A phenylalanine set between two acidic residues, on a loop, marks this site on a TonB C-terminal domain-containing protein from Aquimarina. The binder is a 115-residue nanobody, numbered sequentially rather than by an antibody scheme. All structures and effects on binding here are computed, not measured.

Target: MQKTFLFTIVCVIINFTGNSQVHEEQEILLIKPTKKEQVYNNDMVDEKAIFKGGDSKLFKFYKNNSKFKIKDFEIPNKSTYFKLYIDCDGNVYSHKIIKSISVNHDKEVEKLVSLMPKWKPAKNNNKLVKVVLIDYITFQ

Starting nanobody: QVQLQESGGGLVQAGGSLRLSCAASGSISSRSQMTWYRQAPGKQREWVATMNFMNKTKYASSVEGRFTLSRDNAKNTVYLQMNSLKPEDTAVYYCNLSYKLVEYWGQGTQVTVSS

That phenylalanine is target F73, flanked by D72 and E74. Nearby lie a helix bearing D55 and F59, and strands bearing Y81, I134, D135 and Y136. Each candidate makes swaps in the baseline, the best nanobody so far, and is compared with it.

## Candidate 1

What does T50→Y/K56→I do to the strength of the complex?

Prediction: Weakens it. In the baseline, both CDR2 residues lie against target F73, and K56 also forms a salt bridge with target D72. The variant cannot be placed reliably. Isoleucine cannot pair with an acid and tyrosine may crowd F73, so either could be responsible. Neither is kept.

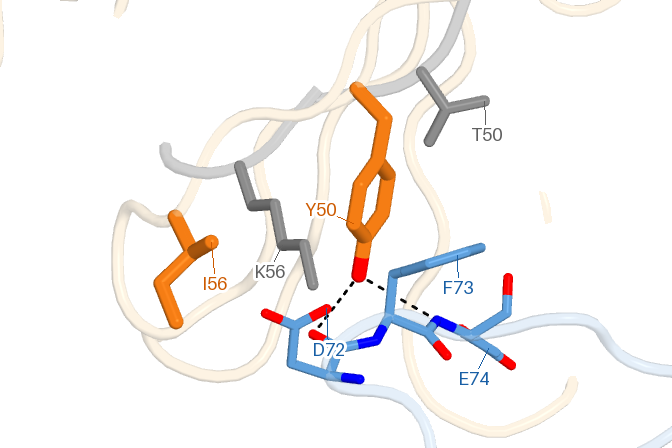
T50→Y/K56→I near target D72, F73 and E74, with old side chains gray, new ones orange and target residues blue. Each close-up shows one of several predicted models, with close polar atoms joined by dashes; the text goes by what most predictions agree on, which may be fewer bonds.

## Candidate 2

Briefly: R31→Y/N52→D and binding?

Prediction: Greatly impairs it, leaving the binding position uncertain. R31 in CDR1 touches target D55 and Y136 and forms a salt bridge with D135. N52 in CDR2 hydrogen-bonds to both the backbone and side chain of target D72. Removing a positive charge and adding a negative one probably suits these acidic patches poorly. The baseline stays.

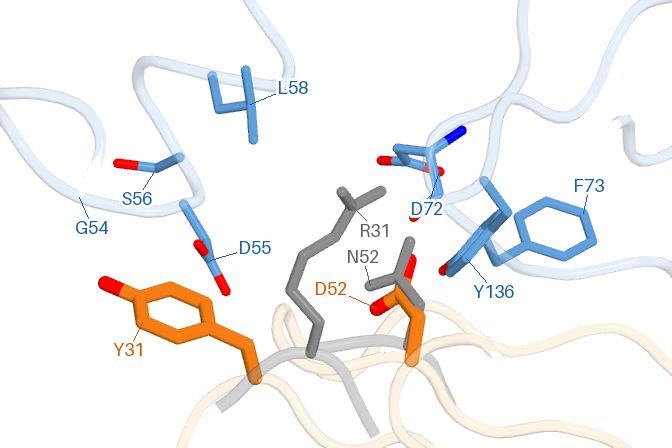
R31→Y/N52→D near target D55, D72, F73 and Y136.

## Candidate 3

Is the R31→K/Y99→I variant going to bind the target worse?

Prediction: No, far better. K31 keeps the salt bridge to target D135 and adds a hydrogen bond from its own backbone to target D55. In CDR3, Y99 only grazes target E74, and I99 makes no lasting contact. Elsewhere, binder S98 gains a hydrogen bond to E74, while binder N52 and K100 each lose one. The shorter lysine may seat the loop better, though the credit belongs to the pair. This becomes the baseline.

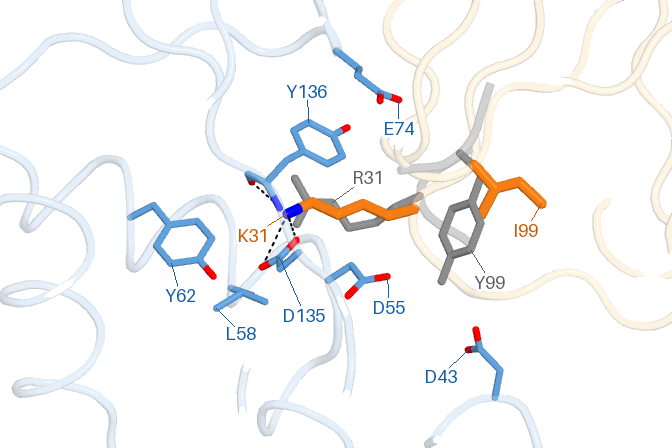
R31→K/Y99→I near target D55, E74, D135 and Y136.

## Candidate 4

What does S32→N/N55→G do to the strength of the complex?

Prediction: Nothing notable. Neither position, in CDR1 and CDR2 respectively, touches the target consistently before or after. Binder M54 loses contact with target D72, apparently at little cost. The swaps are not adopted.

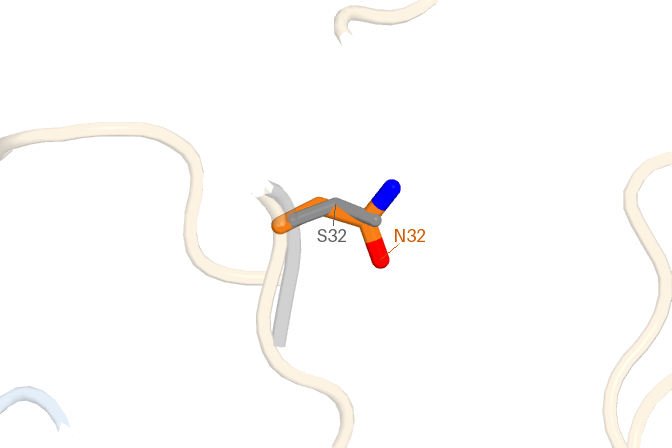
S32→N, with no target residue close enough to be drawn.

## Candidate 5

Briefly: S29→A/N52→T and binding?

Prediction: Impairs it severely, and no dependable arrangement emerges. S29 in CDR1 merely brushes target D43, whereas N52 hydrogen-bonds to the backbone of target D72 and rests on F73. That makes threonine the likelier cause, since its short, branched side chain may not reach the backbone. Both swaps are dropped.

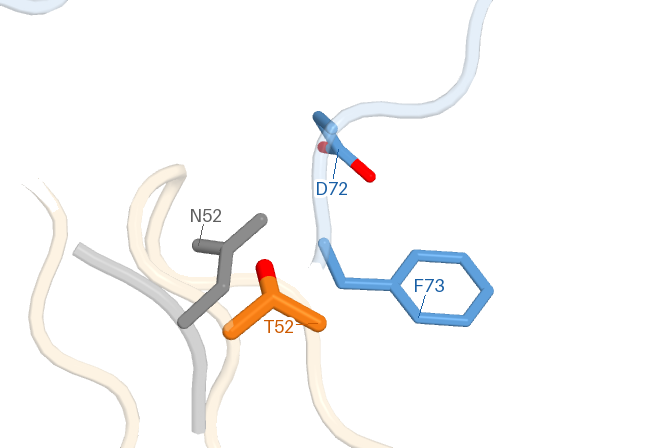
N52→T beside target D72 and F73.

## Candidate 6

Is the K58→S/K100→N variant going to bind the target worse?

Prediction: Yes, worse. S58 in CDR2 still touches target F73. N100 in CDR3 retains the hydrogen bond to the backbone of target I134 but loses the lysine's contact with target Y136. Shorter side chains probably cover these aromatic rings less well, and two positive charges also disappear. The baseline holds.

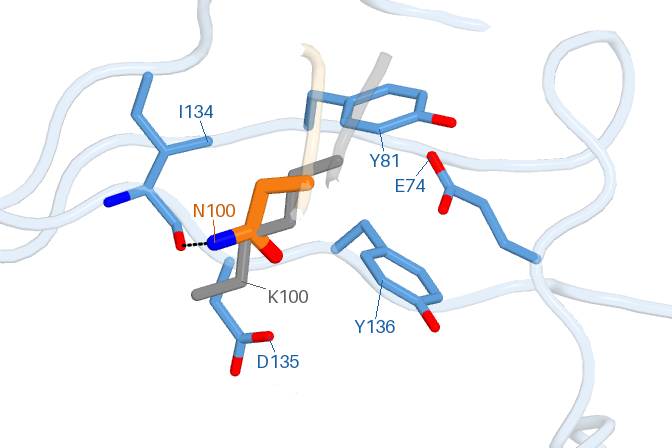
K100→N near target I134, D135 and Y136.

## Candidate 7

What does K31→L/L101→V do to the strength of the complex?

Prediction: Weakens it greatly, with no trustworthy placement. Leucine cannot reproduce K31's salt bridge to target D135. L101 in CDR3 leans on target Y81 and hydrogen-bonds through its backbone to target E74, and a shorter valine may fall short of the ring. Neither swap is kept.

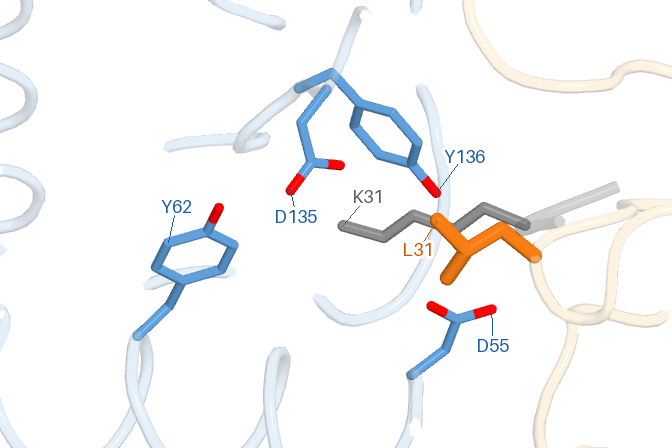
K31→L near target D55, Y62, D135 and Y136.

## Candidate 8

Briefly: S32→P/N55→G and binding?

Prediction: Improves it. Neither position gains a lasting contact, so contacts do not explain the result. Candidate 4 differs only in having asparagine at binder position 32, which points to the proline, at least alongside G55. It may stiffen CDR1 next to K31. Both swaps enter the baseline.

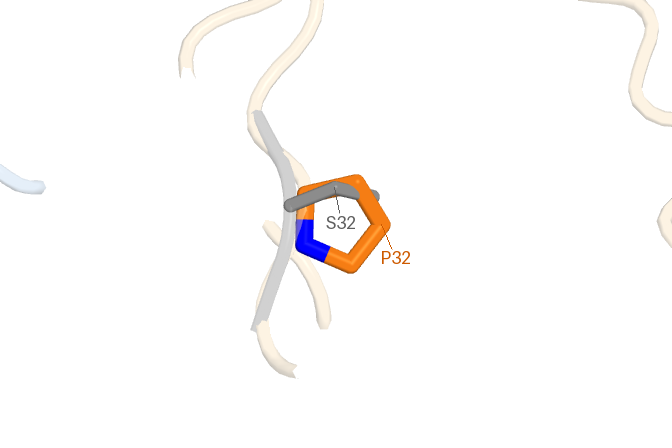
S32→P, with no target residue near enough to show.

## Candidate 9

Is the S30→G/M54→L variant going to bind the target worse?

Prediction: Yes, worse. Position 30 in CDR1 only skims target D55 either way. L54 in CDR2 keeps methionine's contact with target F59 and adds target S56, so no lost contact accounts for the decline. Glycine may loosen the loop, or branched leucine may fit less comfortably. The baseline is unchanged.

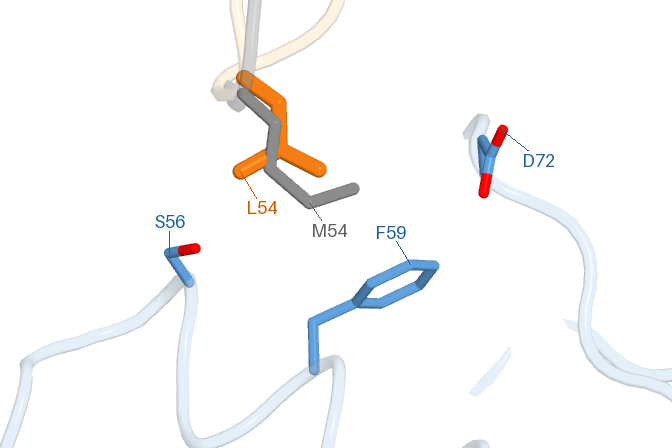
M54→L near target S56, F59 and D72.

## Candidate 10

What does K31→Y/N52→P do to the strength of the complex?

Prediction: Weakens it sharply, and the model finds no convincing fit. Tyrosine lacks the charge that pairs K31 with target D135, and proline cannot donate N52's hydrogen bond to the backbone of target D72. Either loss could suffice. Both swaps are discarded.

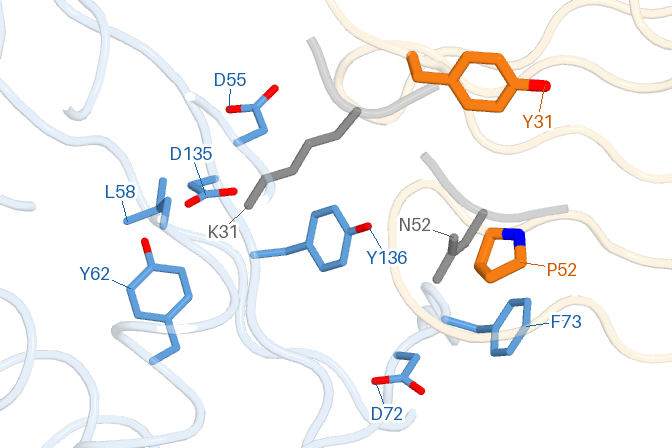
K31→Y/N52→P, laid onto the baseline's pose, near target D55, D72, F73, D135 and Y136.

## Candidate 11

Briefly: S29→H/K58→F and binding?

Prediction: Greatly impairs it. H29 keeps serine's contact with target D43 and adds a backbone hydrogen bond to target K48. F58 touches target D72 as well as F73, and binder K100 reaches target D135. However, binder K56 stops packing against D72 and F73, and K31 leaves target Y136. The new rings seem to displace more useful contacts than they make. The baseline stands.

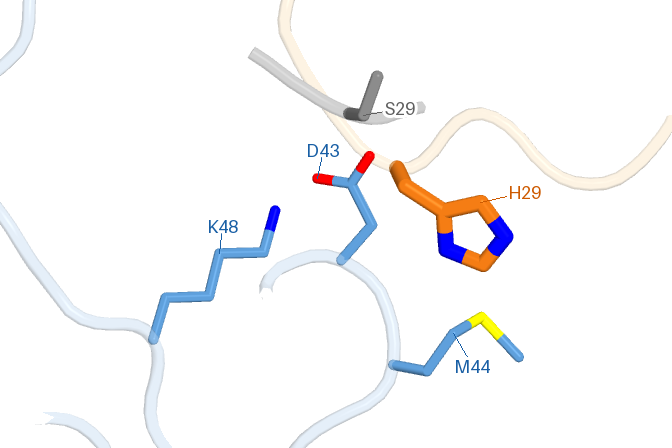
S29→H near target D43, M44 and K48.

## Candidate 12

Is the T57→N/S98→D variant going to bind the target worse?

Prediction: Yes, far worse. Position 57 in CDR2 hardly meets target F73 with either residue. In CDR3, S98's hydrogen bond to target E74 gives way to a glancing contact between two acids. Repulsion is a plausible cause, and a new contact between binder K100 and target D135 does not compensate. Neither swap is retained.

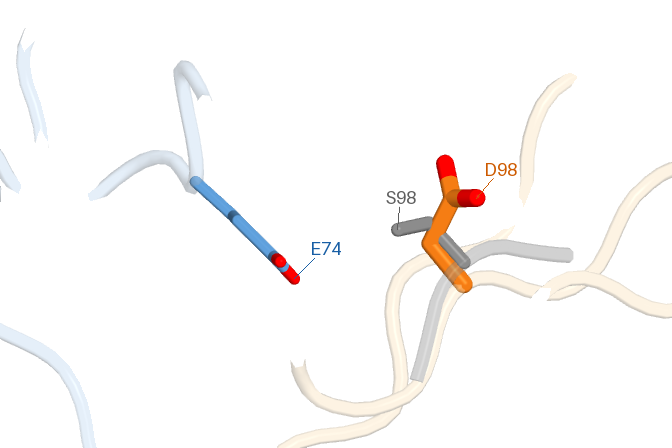
S98→D beside target E74.

## Candidate 13

What does N52→D/S98→N do to the strength of the complex?

Prediction: Weakens it greatly. D52 still lies against target F73, but trades the hydrogen bond to target D72's backbone for a like charge beside that acid, which probably hurts. N98 loses the hydrogen bond to target E74, although binder L101 gains one through its backbone. The baseline remains.

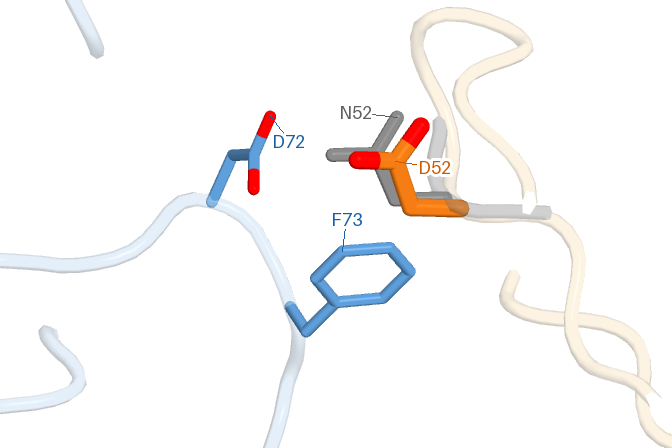
N52→D beside target D72 and F73.

## Candidate 14

Briefly: S98→G/K100→Q and binding?

Prediction: No appreciable effect. G98 gives up the hydrogen bond to target E74, so that bond's loss alone is unlikely to explain candidates 12 and 13. Q100 keeps the hydrogen bond to target I134's backbone and the contact with Y136, and adds Y81. Compared with asparagine in candidate 6, this suggests that reach matters more than charge here. The swaps are not carried forward.

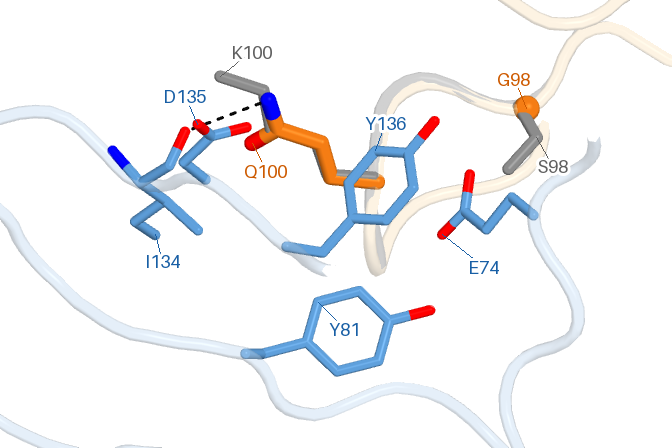
S98→G/K100→Q near target E74, Y81, I134 and Y136.

## Candidate 15

Is the S98→R/V102→N variant going to bind the target worse?

Prediction: No, better. R98 replaces serine's hydrogen bond with packing against target E74 and P76. Position 102 in CDR3 makes no consistent contact either way. A long, positive side chain plausibly suits this acidic loop, though no salt bridge appears and arginine is not tested alone. Both swaps are kept.

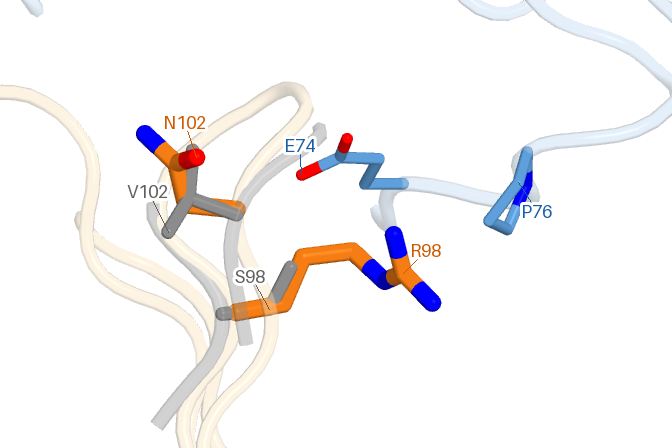
S98→R/V102→N near target E74 and P76.

## The resulting design

The best design overall is candidate 15, carrying R31→K/S32→P/N55→G/S98→R/Y99→I/V102→N. It is predicted to bind far better than the starting nanobody, with a confidently modelled interface.

Final nanobody: QVQLQESGGGLVQAGGSLRLSCAASGSISSKPQMTWYRQAPGKQREWVATMNFMGKTKYASSVEGRFTLSRDNAKNTVYLQMNSLKPEDTAVYYCNLRIKLNEYWGQGTQVTVSS

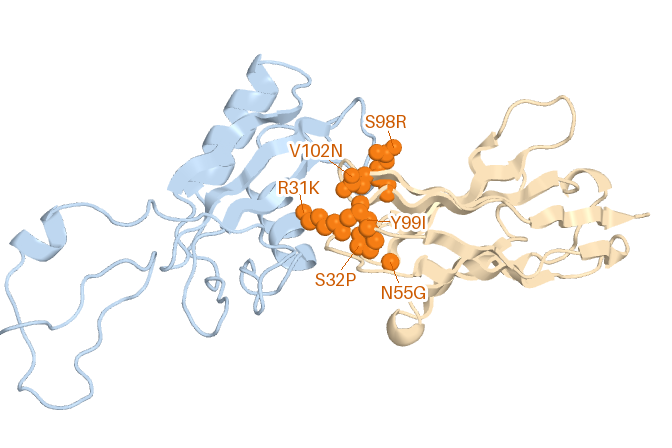
The whole final complex, with the target pale blue, the binder pale orange and side chains that differ from the start as orange spheres.

## What this target wants

Along the target's D72–E74 loop, the predictions favor asparagine at binder position 52 to bond with the backbone, lysine at 56 to pair with D72, and arginine at 98 to cover E74 and P76. Binder Q33 hydrogen-bonds to E74's backbone, while T50 and K58 flank F73.

On the strands, they favor lysine at binder position 31 for target D135, and a long hydrogen-bond donor, lysine or glutamine, at 100 for target I134 and Y136. Hydrophobic side chains complete the interface, with binder L101 on target Y81 and I98, and binder F53 and M54 on target F59. Proline at binder position 32 appears to help indirectly.

The predictions disfavor acids at binder positions 52 and 98, any tested replacement of N52, uncharged residues at 31, and new rings at 29, 50 or 58. Because every candidate pairs two swaps, these preferences are inferences, firmest at 31 and 52, where the pattern recurs with different partners.